# Editing a nanobody against a MADF domain-containing protein

The target, a MADF domain-containing protein from Neoptera: MEWSNETVLQFLDFYEQESLIWKPWLSDHKNRNLVFDAWKRIEKNMGGKYSVTELKKKKDSLMASFRACNNKVKESTKSGAGTEDIHI

The starting nanobody, numbered sequentially along the chain: QVQLVETGGGLVQAGGSLRLSCAASGNTSGIYLMGWYRQAPGKQRELVAAILTRTMSNYADSVQGRFTISRDNAKNAVYLQMNSLTPEDTAVYFCNAKQLSPDNPDRVYDYWGQGTQVTVSS

Backbone model:
Amino acid sequence: MEWSNETVLQFLDFYEQESLIWKPWLSDHKNRNLVFDAWKRIEKNMGGKYSVTELKKKKDSLMASFRACNNKVKESTKSGAGTEDIHI
Amino acid sequence: QVQLVETGGGLVQAGGSLRLSCAASGNTSGIYLMGWYRQAPGKQRELVAAILTRTMSNYADSVQGRFTISRDNAKNAVYLQMNSLTPEDTAVYFCNAKQLSPDNPDRVYDYWGQGTQVTVSS
Repeated sequence: MEWSNETVLQFLDFYEQESLIWKPWLSDHKNRNLVFDAWKRIEKNMGGKYSVTELKKKKDSLMASFRACNNKVKESTKSGAGTEDIHI
Repeated sequence: QVQLVETGGGLVQAGGSLRLSCAASGNTSGIYLMGWYRQAPGKQRELVAAILTRTMSNYADSVQGRFTISRDNAKNAVYLQMNSLTPEDTAVYFCNAKQLSPDNPDRVYDYWGQGTQVTVSS
């Protein structure tokens, strides 16, 4: 279960390519089967070495500061010009 | 052992633009997230924008649509294009980078630049 830095960077690259997982404005983002299929593609691309559960856990750890920005904006901001939400 | 150097700050009139640059040097292997924070006098430091390894980015609501973050992975550099500036954008802007620990991939190191002053006059 050890992650090398190269493996983490590969994971993030695959994650970024699966925009269905993190772009909430895509209609397919709400389709649980399609989102699950996207995670299974990442799992396969990682050689099956990590489960989807492990991949989600690693993503949460890596994106903590990224999500903190998003959460702060939602809690403290009234409507402003050009406001959009991004899910991570 | 990463150094971040910000450039591009200065004085600008409201409605104007500035472009901030941040270059990472040293042992930059494993940097996966870079971003900009700002701190106005008497305020807490707040995240302005962040960008993952390629294009995935996030912005504070107050700057959405006006600011654009971009990243040059070959140079380990991040840029913040700031348009339609208002006096409320006046702050010290800090570059941040998060690096994967070589010994423990569950641990992440944070690096901060010295900051660059942005002052927007009315």

All structures and outcomes here come from computation, not from laboratory measurement.

## Y32E, S57G and D106L

Do these binder edits do anything to predicted binding? Yes, they weaken it greatly compared with the reference, the best design so far, which stays unchanged.

In the reference, binder Y32 in CDR1 lies against target L12 and L62, D106 in CDR3 forms a salt bridge with target K58, and S57 in CDR2 is peripheral. The variant has no reliable pose. Putting a charge beside two leucines and removing a salt-bridging acid are both plausible costs.

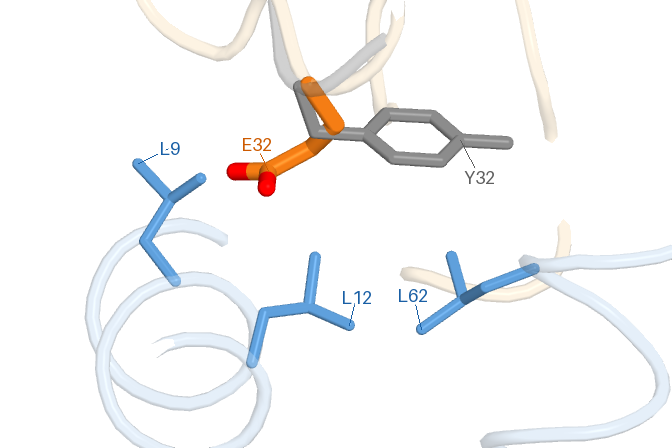
Y32E near target L9, L12 and L62, with the variant laid onto the earlier pose (old side chain gray, new orange, target residues blue). Dashes in these pictures mark polar contacts in a single prediction; only those that persist from model to model count as bonds in the text.

## Y32F and L33A

What, is the predicted effect on binding? Improvement. Both edits enter the reference.

Binder F32 keeps the contact with target L12 but gives up tyrosine's packing and backbone hydrogen bond at target L62. The smaller A33 still meets target F66. The binder shifts, bringing its Y37 against target C69 and its K98 against target F66. Less bulk in CDR1 may allow a better fit to this nonpolar patch.

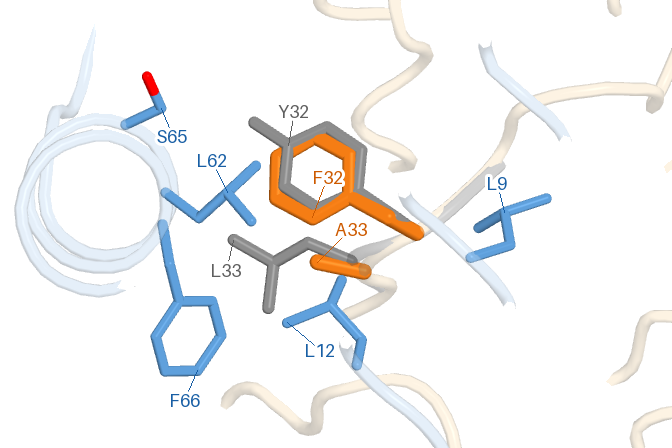
Y32F and L33A near target L12, L62 and F66, with the old binder laid onto the new pose.

## D110S and Y111G

Does predicted binding drop with this variant? Yes, it drops, so the reference stands.

In CDR3, Y111 rests on target S79, whereas glycine only grazes target G82. Binder position 110 is marginal with either residue. As the pose moves, binder W112 gains target V73, but Y37 loses target C69 and L100 loses target L9. Replacing a ring with flexible glycine may loosen the loop's base.

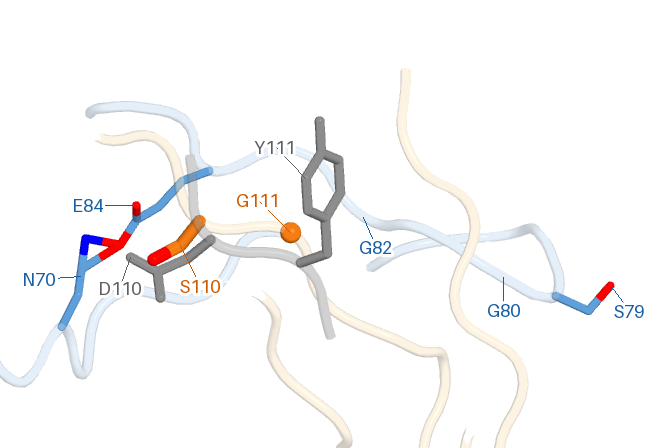
D110S and Y111G near target N70, S79 and G82.

## R54T, S57T and P105T

Would one expect this variant to bind less well than the reference? No, better binding is expected, and all three edits are carried forward.

In CDR2, T54 gives up arginine's salt bridge with target D13 and its packing, but adds a hydrogen bond to target E16 alongside the existing backbone one. Binder position 57 has no lasting contact either way. In CDR3, P105 only brushes the target, while T105 sits against target N5 and V8 and hydrogen-bonds to target K58. Threonine's methyl and hydroxyl seem suited to that mixed surface, though no edit is isolated.

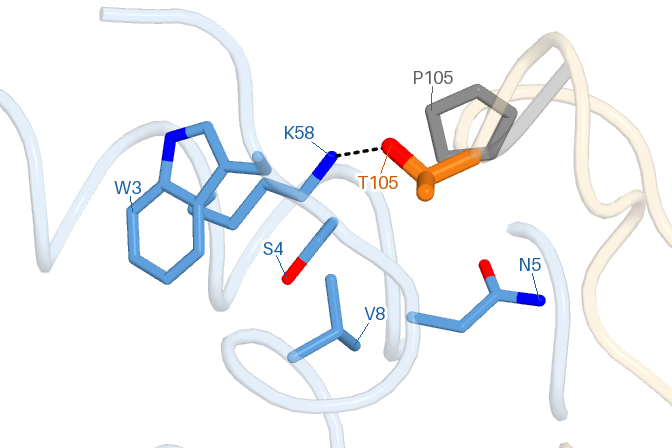
P105T near target N5, V8 and K58.

## P102N and D110P

Is predicted binding affected at all by these edits? Yes, it is much weaker, and neither is kept.

Both lie in CDR3. Position 102 stays at the edge of target N5, while P110 settles against target C69, which aspartate only skims. The pose shifts, and despite new contacts from binder S101 and W112, T105 loses its hold on target N5, V8 and K58. Removing one proline and adding another probably reshapes the loop.

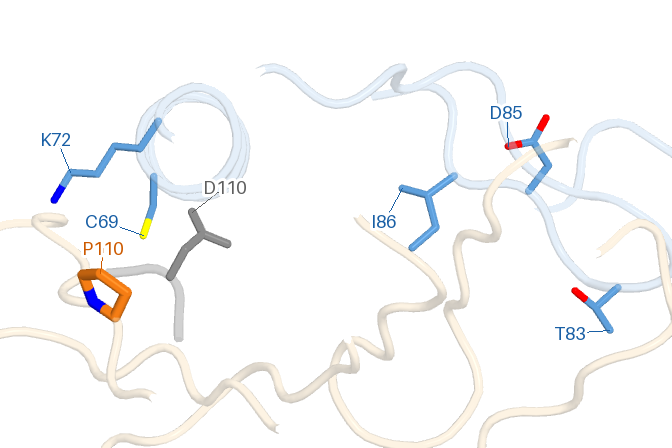
D110P near target C69, K72 and I86.

## S101T and T105I

Which word describes the predicted change in binding? Decline. The reference is retained.

Binder I105 still touches target V8, but it loses target N5 and has no hydroxyl to bond with target K58. Binder position 101 remains marginal, and the neighbouring L100 loses its backbone hydrogen bond to target N5. This suggests that a purely nonpolar side chain serves position 105 less well.

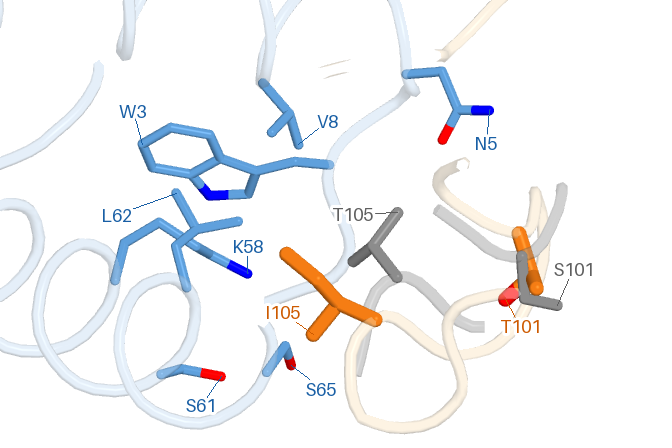
T105I and S101T near target N5, V8 and K58.

## L52V and T55Y

Does modelled binding fall here? Yes, it falls sharply, and the variant is set aside.

In CDR2, L52 spans target L12, M63 and F66, but the shorter valine reaches only F66. Binder Y55 still lies against target E16, without the hydrogen bonds that T55 makes there. Nonpolar packing and polar bonding are lost together, so either could be responsible.

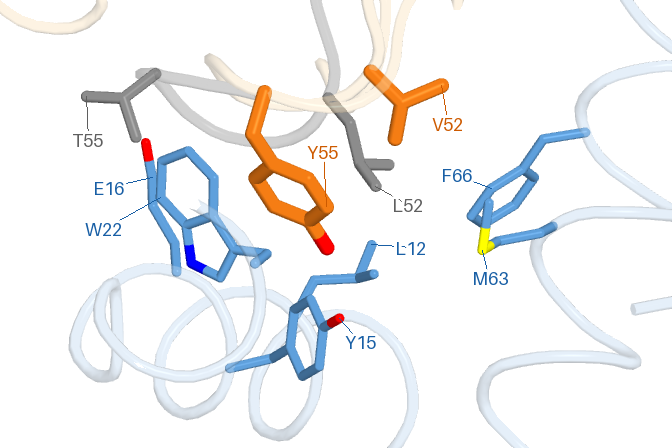
L52V and T55Y near target L12, E16, M63 and F66.

## T54R and Y109P

Should this variant be expected to bind less well? Yes, its predicted binding is weaker, so the reference stays.

Binder R54 regains its salt bridge with target D13 and keeps its backbone bond to target E16, but threonine's additional bond to E16 disappears. In CDR3, proline removes Y109's faint contact with target T83. Bonding to E16 may be worth more than the salt bridge, but the proline could equally be the cost.

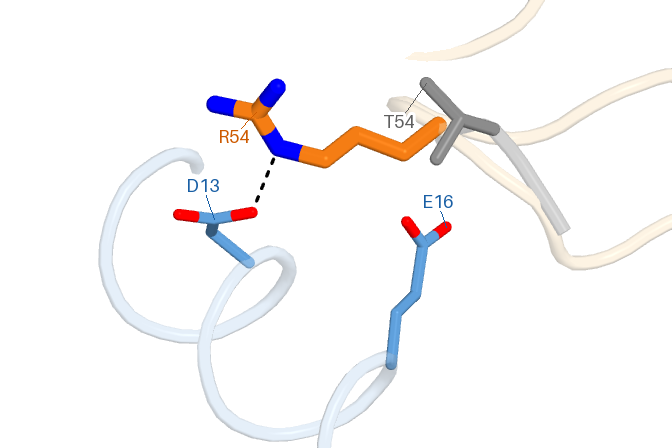
T54R near target D13 and E16.

## L52F and S101T

Do these edits make any difference to computed binding? Yes, they weaken it considerably and are not adopted.

Binder F52 keeps target M63 and F66 but trades target L12 for L62, and the pose moves. Binder T101 gains a backbone hydrogen bond to target N5 as L100 loses its own. Binder N104 picks up target W3, while T105 lifts off target N5 and V8. Both valine and phenylalanine at 52 lose target L12, suggesting that leucine's shape fits best.

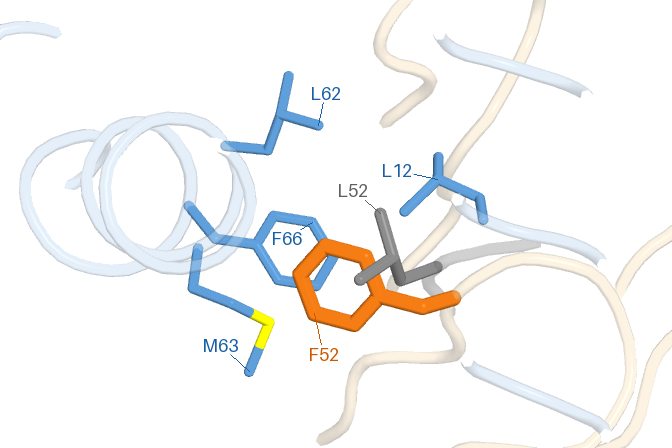
L52F near target L12, L62, M63 and F66.

## T55L and V108I

How would one sum up the predicted effect on binding? Decline, and a steep one. The reference is unchanged.

Like tyrosine, leucine at binder position 55 touches target E16 without hydrogen-bonding to it, which supports a role for threonine's small polar side chain. In CDR3, I108 loses valine's contact with target S65. The pose also shifts, and binder L100 loses its backbone bond to target N5.

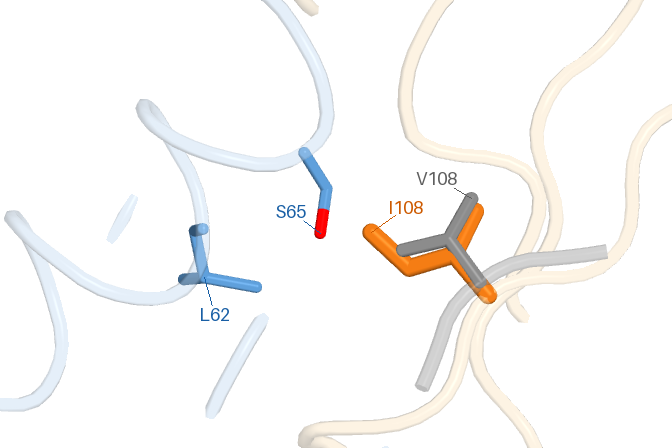
V108I near target L62 and S65, with the old binder laid onto the new pose.

## D103G and R107K

Does predicted binding drop with this pair? No, it climbs, and the variant becomes the reference.

Both edits are in CDR3. Position 103 has no persistent target contact before or after, and K107 lacks even arginine's glancing contact with target E84. The pose shifts, but the contacts do not explain the gain. Glycine might let the loop turn more easily.

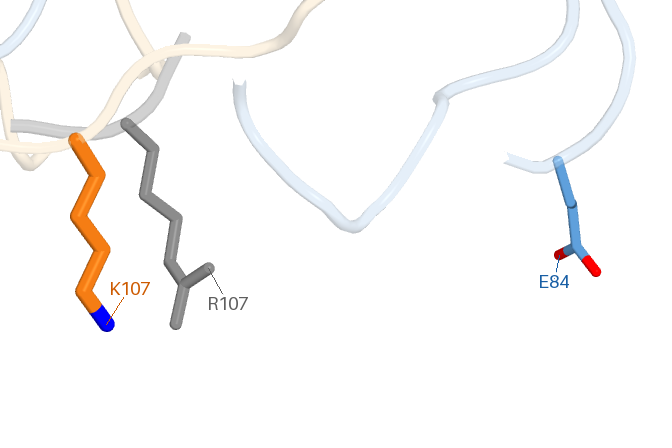
R107K near target E84.

## K98I and S101D

Is this variant predicted to bind less well than the reference? No, comparable binding is predicted, and the reference keeps its place.

In CDR3, K98 lies along target S65 and F66 and hydrogen-bonds to the S65 backbone. Isoleucine contacts target C69 instead, while binder position 101 stays peripheral. In the shifted pose, binder D110 forms a salt bridge with target K72, but N58 loses target F66 and L100 loses target L9. Gains and losses appear to cancel.

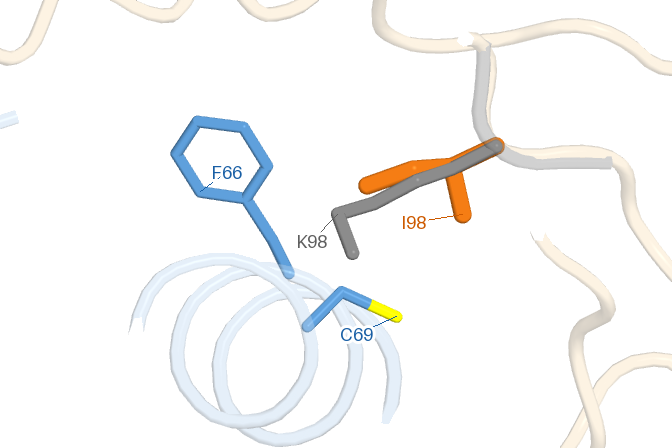
K98I near target F66 and C69, with the old binder laid onto the new pose.

## A33Y, I51Y and D106Y

Do these three tyrosines alter predicted binding? Yes, they weaken it severely, and none is kept.

In the reference, binder A33 sits against target F66, I51 in CDR2 just grazes it, and D106 holds target K58 and S61 through a salt bridge and a hydrogen bond. No dependable pose emerges for the variant, so crowding near target F66 and loss of the charge pair are only possible explanations.

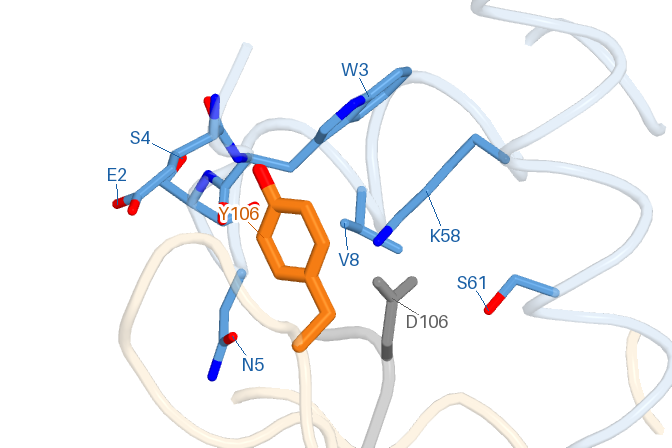
D106Y near target K58 and S61, with the variant laid onto the earlier pose.

## S101T, D106T and Y109M

What best describes the predicted consequence for binding? Decline, by a wide margin. The reference stands.

Binder T106 leaves target K58 and S61 for target H87, M109 settles on target T83, and T101 gains a backbone bond to target N5. The shifted pose puts binder D110 near the like-charged target E84 and costs contacts with target V8, S65 and F66. Each variant lacking D106 fares far worse, suggesting that its charge anchors CDR3, although it is never changed alone.

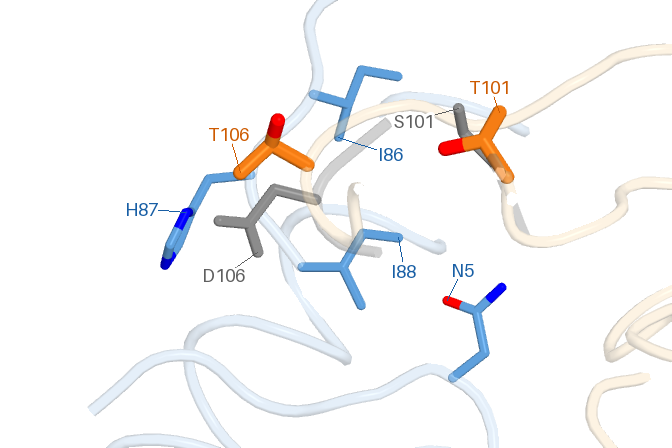
D106T and S101T near target N5, H87 and I88, with the old binder laid onto the new pose.

## A50M, I51Y and L100I

Does computed binding go down here? Yes, a long way, so the edits are discarded.

In CDR2, A50 contacts target F66, yet neither of the larger M50 and Y51 keeps a stable contact. In CDR3, I100 preserves leucine's packing on target N5, V8 and L9 but not its backbone bond to N5. The pose moves: binder R45 gains target V73, while A33 also loses target F66. Extra bulk may push the binder off that ring.

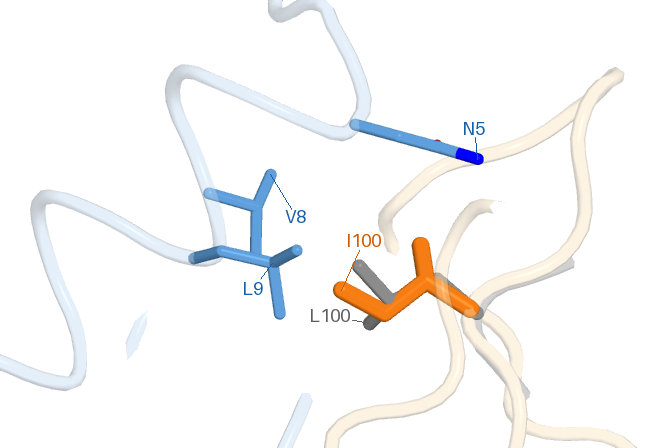
L100I near target N5, V8 and L9, with the old binder laid onto the new pose.

## G30Y and T105A

Is this variant expected to bind less well than the reference? Yes, far less well, and it is not adopted.

In CDR1, Y30 turns glycine's faint contacts into packing on target N5, E6 and L9, with a hydrogen bond to E6. Binder A105, however, only brushes the surface that threonine grips and loses the bond to target K58. Binder L100's backbone bond to target N5 also goes, though S101 gains one. Added contacts bring no net benefit here, perhaps because T105 matters more.

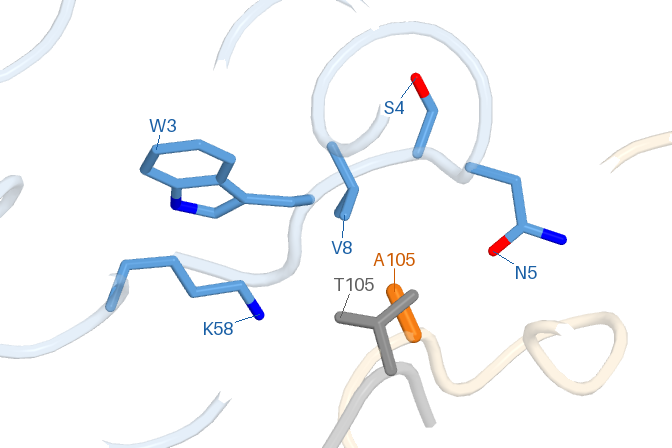
T105A near target N5, V8 and K58.

## The best design overall

The best design carries Y32F, L33A, R54T, S57T, D103G, P105T and R107K. It is predicted to bind far better than the starting nanobody, with a confidently modelled interface.

Its sequence: QVQLVETGGGLVQAGGSLRLSCAASGNTSGIFAMGWYRQAPGKQRELVAAILTTTMTNYADSVQGRFTISRDNAKNAVYLQMNSLTPEDTAVYFCNAKQLSPGNTDKVYDYWGQGTQVTVSS

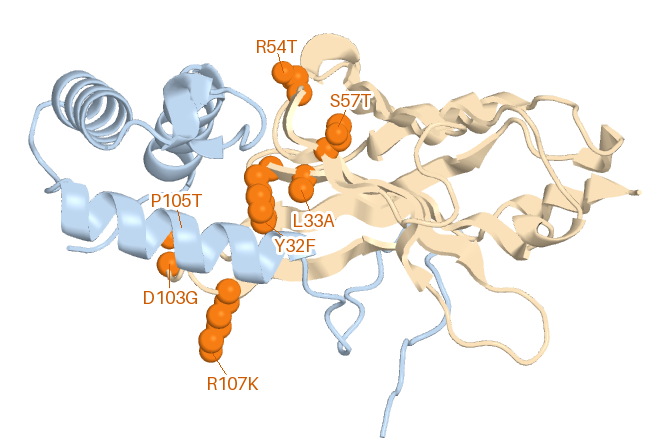
The whole final complex, with the target pale blue, the binder pale orange and side chains that differ from the start as orange spheres.

## What does this target want from a binder?

The predictions favor a close nonpolar fit over the target's helical L12, M63 and F66: phenylalanine at binder position 32, leucine at 52, and small alanines at 33 and 50. Around target E16, they favor hydrogen bonds from binder T53, T54 and T55, with M56 lying against target Y15 and W22.

In CDR3, they favor L100 against target N5, V8 and L9, a threonine at 105 that both packs and bonds to target K58, and an aspartate at 106 for target K58 and S61. Binder K98 covers target S65 and F66, though a variant replacing it is predicted to bind comparably.

They disfavor variants that add bulk near target F66, put a charge at binder position 32, resize L52, remove the hydroxyl at 55 or 105, remove the acid at 106, or introduce proline at 109 or 110. Because every variant combines edits, these preferences are inferences rather than isolated effects.